# Side-chain requirements of a minibinder against a DsbD N-terminal domain protein

## The starting design and its placement

The starting design is a 65-residue minibinder that rests a loop and two helices against the thiol:disulfide interchange protein DsbD N-terminal domain-containing protein of a Saprospiraceae bacterium. All structures and binding outcomes described here are computed predictions, not measurements.

Target sequence: MYILIFLFPYFFTSIYVPEFQKSTPVRWSFEIKKINNTEFEILATATIEKGWILYSQFTDDNGPVPTQFVIDEQVVRFEEKTTSMKEFDPLFEVEVIKFKDKAIFSKIIKKSATGKVNGYVTFMTCDGAKCLPPTDVNFNLDIN

Starting binder sequence: NRELFERLLSMSPEELAEEYPEFFPPPIYPDMIRRYFRSLGLSKEEARAVARYFILAAKEYLKQQ

The predicted pose of the binder on its target:
Amino acid sequence: MYILIFLFPYFFTSIYVPEFQKSTPVRWSFEIKKINNTEFEILATATIEKGWILYSQFTDDNGPVPTQFVIDEQVVRFEEKTTSMKEFDPLFEVEVIKFKDKAIFSKIIKKSATGKVNGYVTFMTCDGAKCLPPTDVNFNLDIN
Amino acid sequence: NRELFERLLSMSPEELAEEYPEFFPPPIYPDMIRRYFRSLGLSKEEARAVARYFILAAKEYLKQQ
């Protein structure tokens, strides 16, 4: 004699949790190149999703948050290697300087006693309507 | 509406989230924030500063979560 046990399915209401806060449309990569015995080049590359933008270090700090690099607790200005666009931004109603698709930043630094470079970049990204909170991305590079 | 402007800029991230739940949690919509506070009498420059403050406060709020 076989006893069939039926488990009644319970319908659980799935709570959808939006993941806006977990995703970033801007991905950073960092590399270091030896130039000579005393100097190294840091290259920071931001890959920017279609429809999103990144604000230049040189955009006025009266609307969106400009990109800022910090190395060893010091604010450091990088050279911007890719073309930016100076445009009116309707989200803030100010002129801004921004990148689409890709932004490459360069800094030449001197060899450190520790052989390491520790820092971060703070940046902000928006699409045509919304902005994510400013975000910090750490980088730790070995100078060999 | 100088008093409103100064009060907004003195509010903590937690107070902003409680009083302005439609605007505060990320993602932030700067145009919507500016338009709302302009309708309450803030200048163009004040409304822009408020939208920026909401963005900065959202960063701090998320650090505490």

The binder's loop, from Pro26 to Tyr29, runs along target residues Lys130 to Pro133, and its Ile28 forms a backbone hydrogen bond with target Cys131. From the binder's third helix, Pro30 and Arg34 meet the target stretch from Pro90 to Glu93. The fourth helix places Arg48 and Arg52 beside the target loop from Asp61 to Pro64, and sets Ile55 against target Phe92, Met124 and Pro134. Farther along this helix, Lys59 pairs with target Asp136 and Leu62 lies on target Pro133.

Each variant makes one replacement in the running best, initially the starting design, and is compared with it.

## Around target Leu91, Phe92 and Glu93

Our calculations indicate that Lys44Arg is roughly neutral toward complex formation. Lys44, in the binder's fourth helix, only grazes target Glu93, whereas arginine lies against that residue, forms a salt bridge with it and hydrogen bonds to its backbone. Such polar contacts may repay little more than the cost of desolvating and ordering a flexible side chain. Lysine is retained.

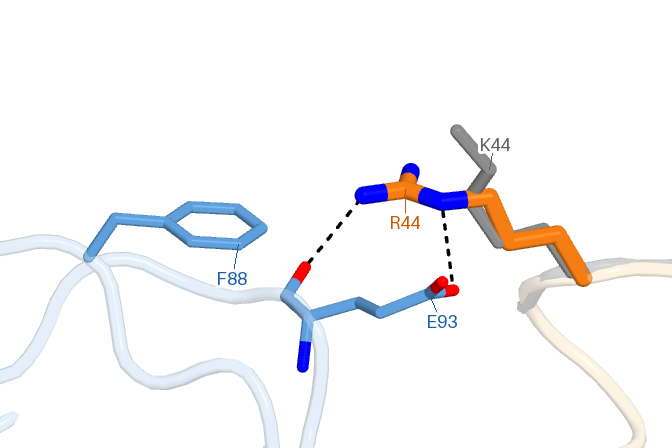
Lys44Arg beside target Phe88 and Glu93, with the old side chain in gray, the new one in orange and target residues in blue. Throughout, dashed lines are the polar contacts of just the one model drawn; the discussion ignores those that don't recur across predictions.

For the Arg48Trp variant, the predicted verdict is a greatly impaired binder. Arg48, a turn farther along the same helix, hydrogen bonds to the backbone of target Asn62 and Glu93 and contacts target Asn62, Gly63, Phe92 and Val94. Tryptophan keeps only the packing against Gly63 and Phe92. Binder Arg34 also loses its hydrogen bond to target Pro90, although some packing appears elsewhere. A rigid indole seems a poor substitute for a long, flexible donor that can reach backbone carbonyls, and arginine stays.

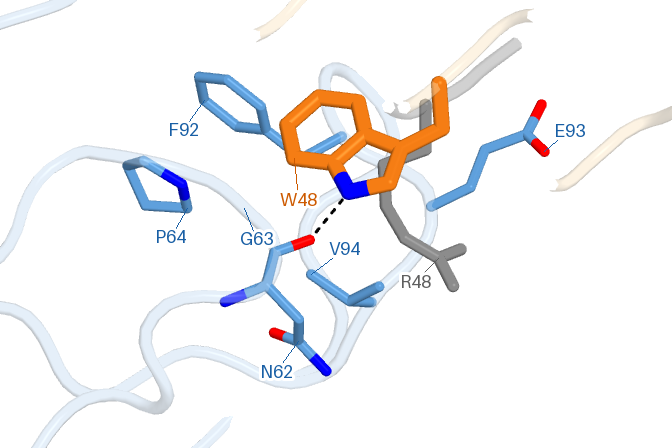
Arg48Trp among target Asn62, Gly63, Phe92, Glu93 and Val94.

With the running best as the baseline, Asp31Leu leaves predicted affinity about level. Both side chains at this position in the binder's third helix merely brush target Pro90 and Leu91, so the added hydrophobic surface apparently finds little to cover. A new contact between binder Ala58 and target Pro133 brings no evident benefit, and the replacement is not kept.

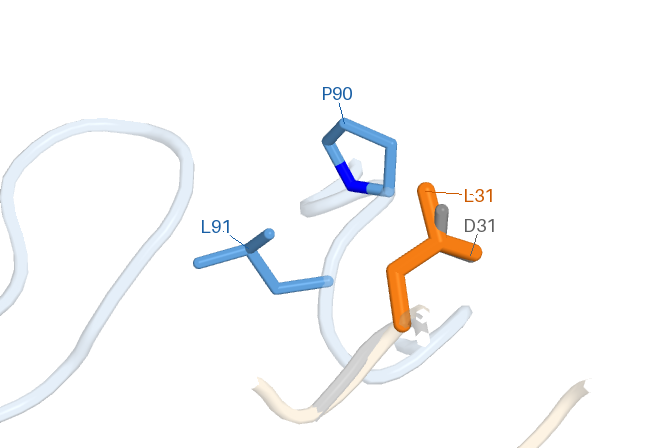
Asp31Leu next to target Pro90 and Leu91.

## The binder loop and the helical arginines

With Tyr29Arg in place, the binder is predicted to hold the target far more loosely. Tyr29 of the binder loop lies against target Lys130, but the arginine forms a salt bridge with target Asp136 in a different binding pose. One reading is that a positive charge is unwelcome beside Lys130 and unsettles the original arrangement. The starting design remains the running best.

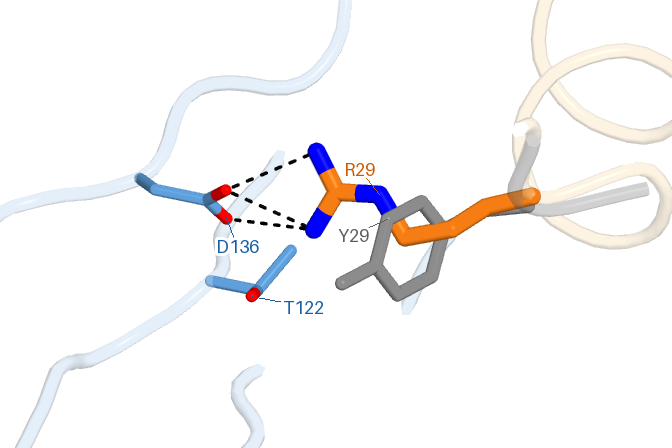
Tyr29Arg with target Thr122 and Asp136, the old binder superimposed on the variant's pose.

Pro26Asp, in the same loop, strengthens modelled binding. Proline and aspartate both rest on target Pro133, so the local contacts do not explain the gain. Elsewhere, binder Asp31 now packs against target Leu91 and makes a backbone hydrogen bond with it, while binder Arg48 gives up its hydrogen bond to target Asn62 and its packing against target Gly63 and Phe92. Removing the proline ring may let the loop and adjoining helix settle differently. Pro26Asp is carried forward.

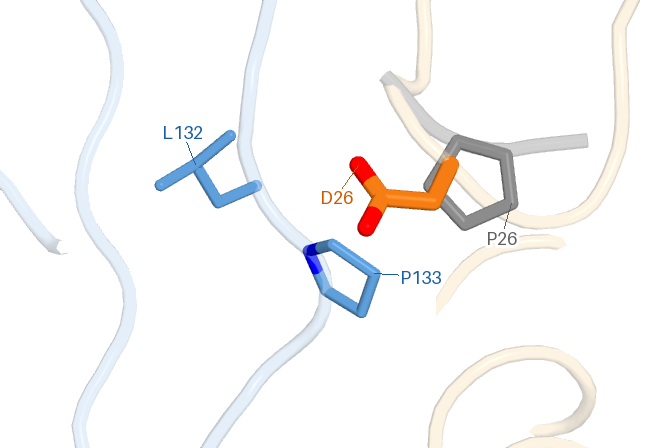
Pro26Asp alongside target Leu132 and Pro133.

Carrying Arg34Lys, the design is expected to be a weaker binder than the running best. From the third helix, Arg34 hydrogen bonds to the backbone of target Pro90 and Leu91, lies against target Phe92 and Glu93, and forms a salt bridge with the latter. Lysine preserves only the salt bridge and the bond to Leu91, and binder Asp31 and Ile28 lose contacts too. Since the charge is unchanged, the broad guanidinium group, able to donate in several directions, is probably what matters. Arginine is retained.

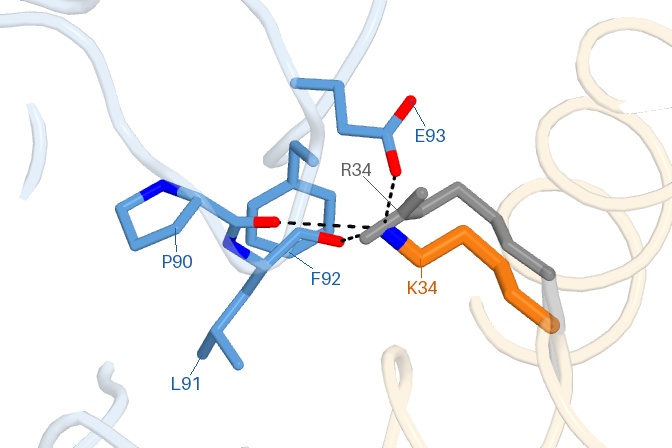
Arg34Lys facing target Pro90, Leu91, Phe92 and Glu93.

The calculations indicate that Pro27Leu disfavors complex formation. Either loop residue contacts target Lys130, but with leucine, binder Asp26 no longer rests on target Pro133. Binder Arg52 also trades a hydrogen bond to target Pro64 for packing against target Asn62. Proline at position 27 may serve to hold the loop's shape, and it stays.

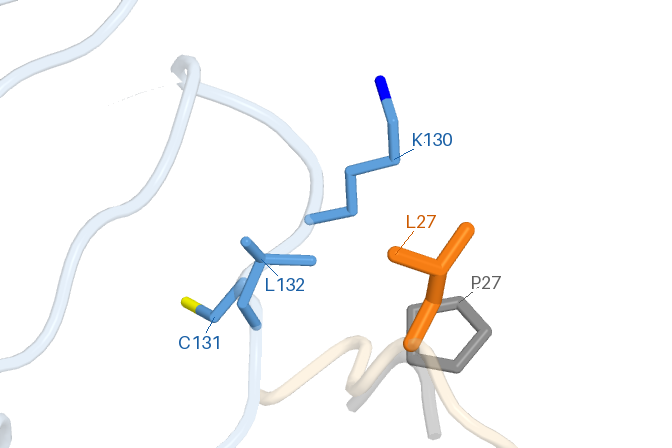
Pro27Leu with target Lys130, Cys131 and Leu132.

The computed verdict on Arg52Leu is an impaired binder. Arg52, in the fourth helix, lies against target Asp61, forms a salt bridge with it and hydrogen bonds to the backbone of target Gly63 and Pro64. Leucine has no polar group to offer and scarcely reaches target Asp61, Gly63 and Val65. This loop, with its carboxylate and available carbonyls, appears to suit a long, positively charged donor. The replacement is discarded.

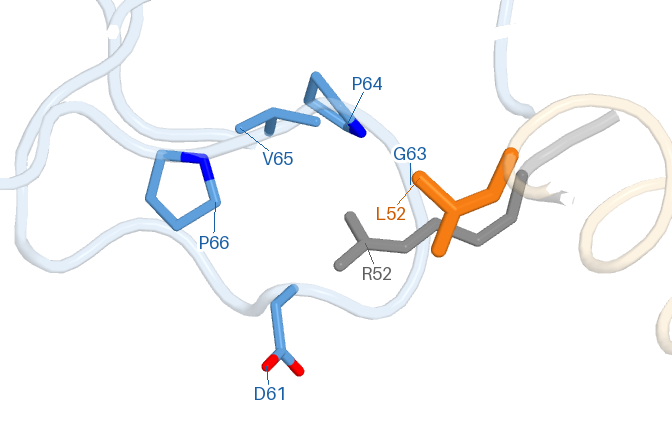
Arg52Leu beside target Asp61, Gly63, Pro64 and Val65.

Relative to the running best, Tyr29Ile lowers predicted affinity. Isoleucine contacts target Lys130 as tyrosine does, so the partner alone does not account for the difference. A flat aromatic ring may lie along a lysine better than a branched aliphatic group can. That would fit the order at this loop position, with tyrosine ahead and the uncharged isoleucine less costly than arginine. Tyrosine is kept.

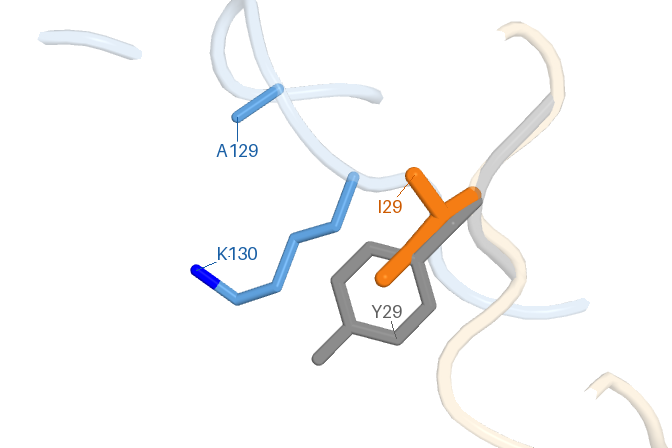
Tyr29Ile near target Ala129 and Lys130.

## The nonpolar patch and its margins

Once Ile55Val is introduced, the binder is predicted to bind far more weakly. Ile55 extends from the fourth helix onto the patch formed by target Phe92, Met124 and Pro134. The valine variant cannot be placed on the target with confidence, so its contacts are unknown. Valine is only a methylene group smaller, which suggests that the interface depends on filling this patch closely. Isoleucine remains.

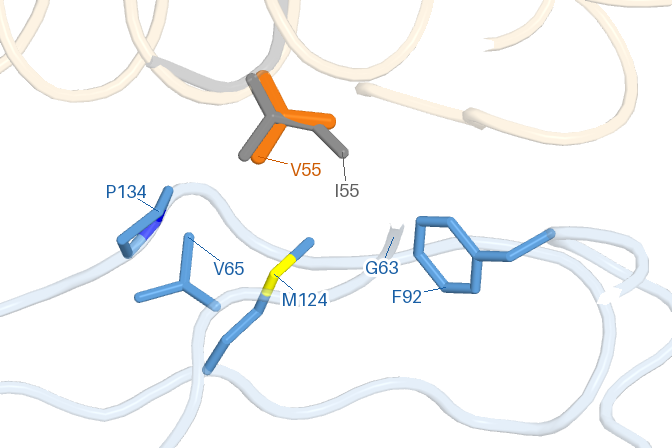
Ile55Val, with the variant superimposed on the earlier design's pose, among target Phe92, Met124 and Pro134.

Asp31Lys leaves modelled binding essentially as it is. The binder's Asp31 has packing and a backbone hydrogen bond with target Leu91, whereas lysine only skims target Pro90 and Leu91. Meanwhile, binder Arg48 gains a salt bridge with target Glu93, and binder Ala58 meets target Pro133. Either these changes offset one another or the contacts at position 31 contribute little. The running best is unchanged.

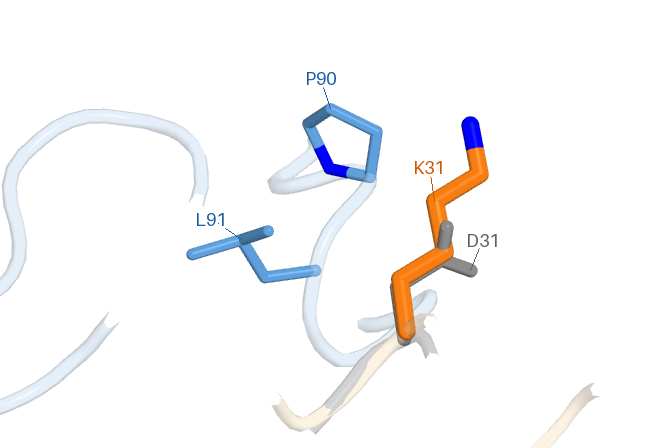
Asp31Lys beside target Pro90 and Leu91.

Carrying Asp26Phe, the design is expected to be a much weaker binder than the running best. Phenylalanine rests on target Pro133 as aspartate does, but binder Ile28 loses its packing against that proline. All the residues tried at position 26 touch Pro133, so that contact cannot explain their order. A small polar side chain may permit a loop conformation that proline restricts and a bulky ring disturbs. Aspartate is retained.

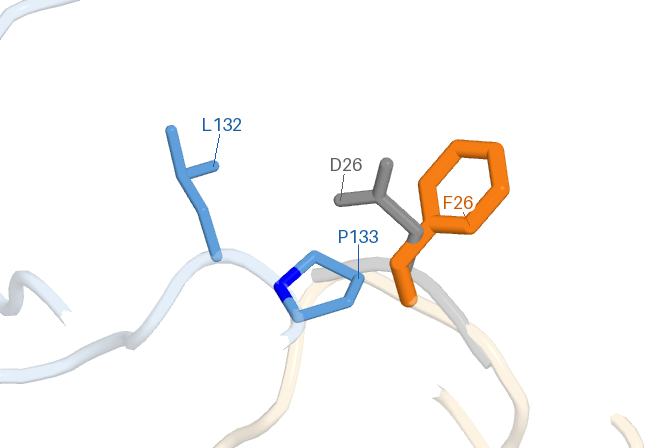
Asp26Phe next to target Leu132 and Pro133.

## The fourth helix and neighboring positions

Our calculations indicate that Lys59Tyr favors complex formation. The binder's lysine contacts target Pro134 and forms a salt bridge with target Asp136. Tyrosine hydrogen bonds to target Thr122 and Asp136 and spreads across target Thr122, Pro134, Thr135 and Asp136. A ring that covers this strand surface while its hydroxyl finds polar partners plausibly outweighs the lost ion pair. Elsewhere, binder Arg52 gains packing against target Asn62 and loses its bond to target Pro64. Lys59Tyr joins Pro26Asp in the running best.

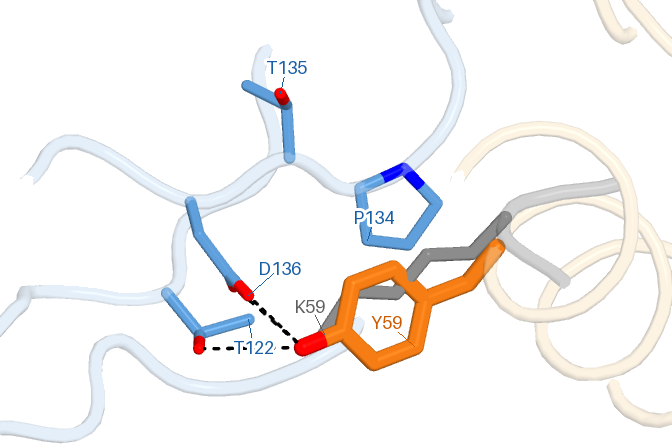
Lys59Tyr with target Thr122, Pro134, Thr135 and Asp136.

For Asp31Lys, now in the Tyr59 background, the predicted verdict is an equivalent binder. Lysine again forfeits the backbone hydrogen bond and packing with target Leu91, this time with no compensating contact elsewhere. This supports the view that position 31 contributes little, and cautions against crediting its contacts for the earlier gain from Pro26Asp. Aspartate stays.

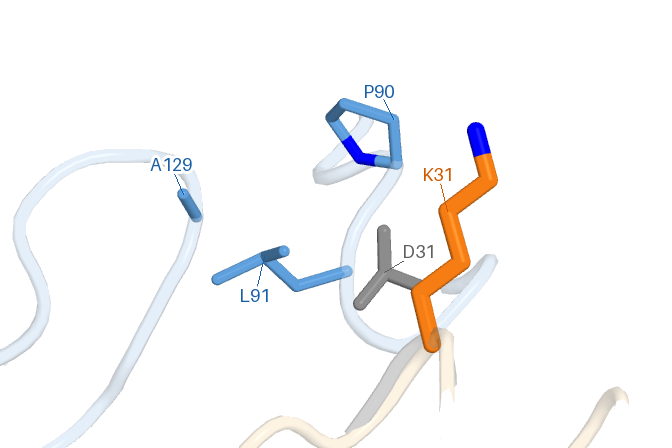
Asp31Lys near target Pro90, Leu91 and Ala129.

Against the baseline of the running best, Ile55Tyr lowers computed affinity. Tyrosine reaches target Phe92, Met124 and Pro134, just as isoleucine does. However, binder Arg52 loses its hydrogen bond to target Gly63, and binder Asp31 loses packing with target Leu91 and approaches the like charge of target Glu93, although binder Arg34 picks up contact with Phe92. The larger ring probably shifts the surrounding interface. Together with the valine result, this suggests a narrow size tolerance, and isoleucine is kept.

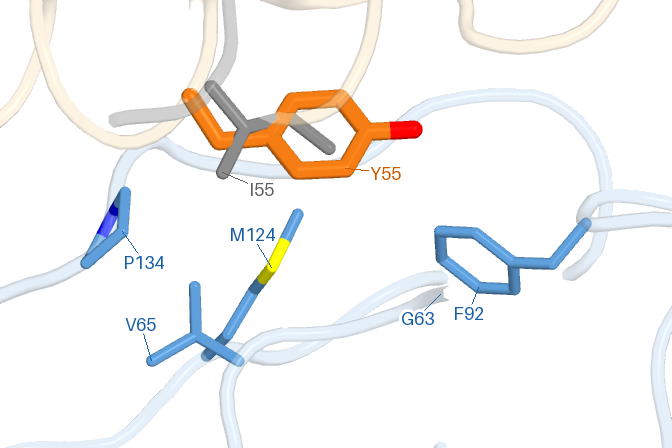
Ile55Tyr among target Val65, Phe92, Met124 and Pro134.

With Ala58Ile in place, the binder is predicted to bind about as before. Alanine in the fourth helix hardly reaches target Pro133, while isoleucine packs against it. Binder Ile28 gains packing with target Cys131, but binder Tyr59 loses its contact with target Thr135. There seems to be room for extra bulk without any net reward, and the replacement is not carried forward.

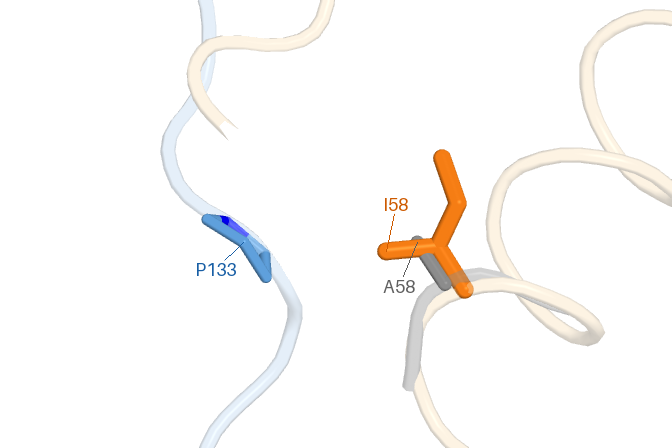
Ala58Ile beside target Pro133.

Lys44Arg, applied to the present running best, leaves predicted binding much the same. Arginine again turns a marginal contact with target Glu93 into a salt bridge. The same outcome in two backgrounds suggests that this pairing adds little, perhaps because binder Arg34 already engages that carboxylate. Lysine remains.

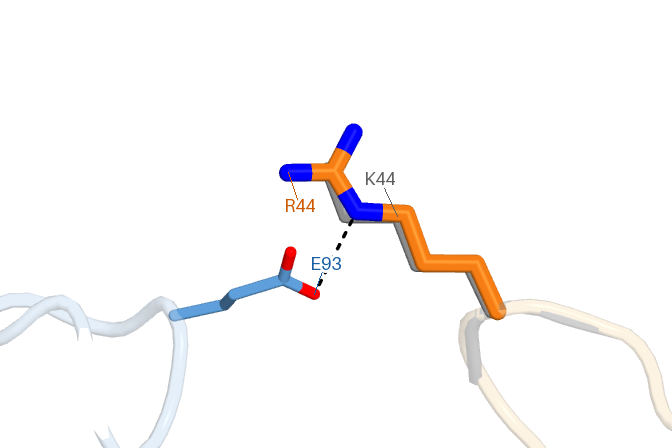
Lys44Arg next to target Glu93.

Carrying Tyr59Glu, the design is expected to bind more weakly than the running best. Glutamate keeps the contact with target Pro134 but loses tyrosine's hydrogen bonds and wider packing, and it brings a negative charge close to target Asp136. Binder Lys63 forms a salt bridge with that aspartate, apparently too little to offset the repulsion and lost coverage. Tyrosine is retained.

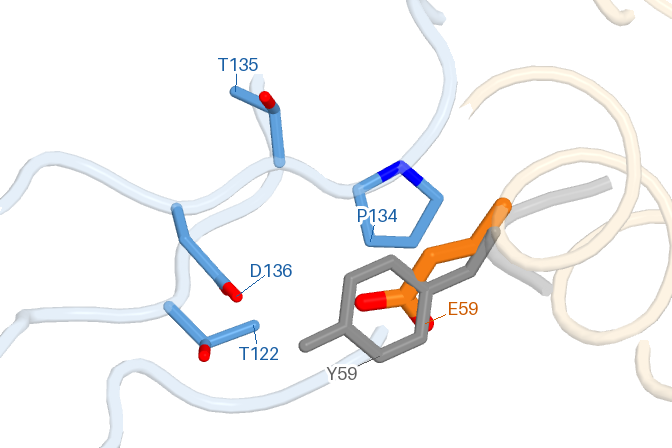
Tyr59Glu with target Thr122, Pro134, Thr135 and Asp136.

## The interface as a whole

The best design overall is Pro26Asp/Lys59Tyr. It is predicted to bind far better than the starting design, and its interface is modelled with confidence.

Final binder sequence: NRELFERLLSMSPEELAEEYPEFFPDPIYPDMIRRYFRSLGLSKEEARAVARYFILAAYEYLKQQ

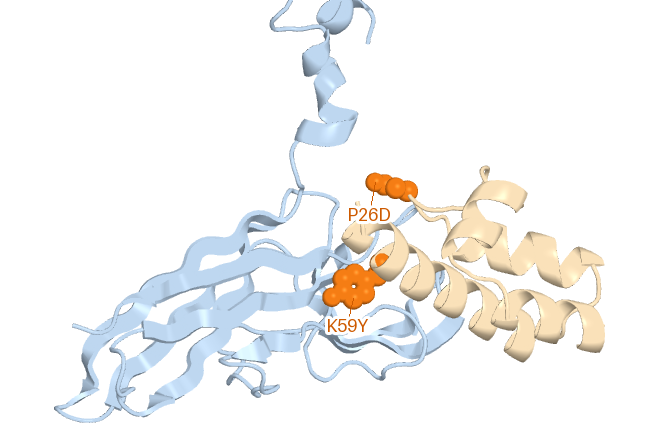
The whole final complex, with the target in pale blue, the binder in pale orange and the side chains of binder Asp26 and Tyr59 as orange spheres.

The predictions favor a closely fitted nonpolar center surrounded by specific polar contacts. At binder position 55, isoleucine suits the target's Phe92, Met124 and Pro134 patch better than tyrosine and far better than valine. At position 59, tyrosine is preferred for covering the target strands and hydrogen bonding to Thr122 and Asp136. Arginine is favored at binder positions 34, 48 and 52, with Arg34 and Arg52 each engaging both a target carboxylate and nearby backbone. In the binder loop, the preferred residues are a small, polar aspartate at 26, proline at 27 and an aromatic tyrosine at 29, arranged around the backbone bond from Ile28 to target Cys131.

Binder positions 31, 44 and 58 accept the replacements tried without predicted gain. The predictions argue against bulky aromatics at 26 or 48, arginine or isoleucine at 29, leucine at 27 or 52, lysine in place of Arg34, and a negative charge at 59 beside target Asp136.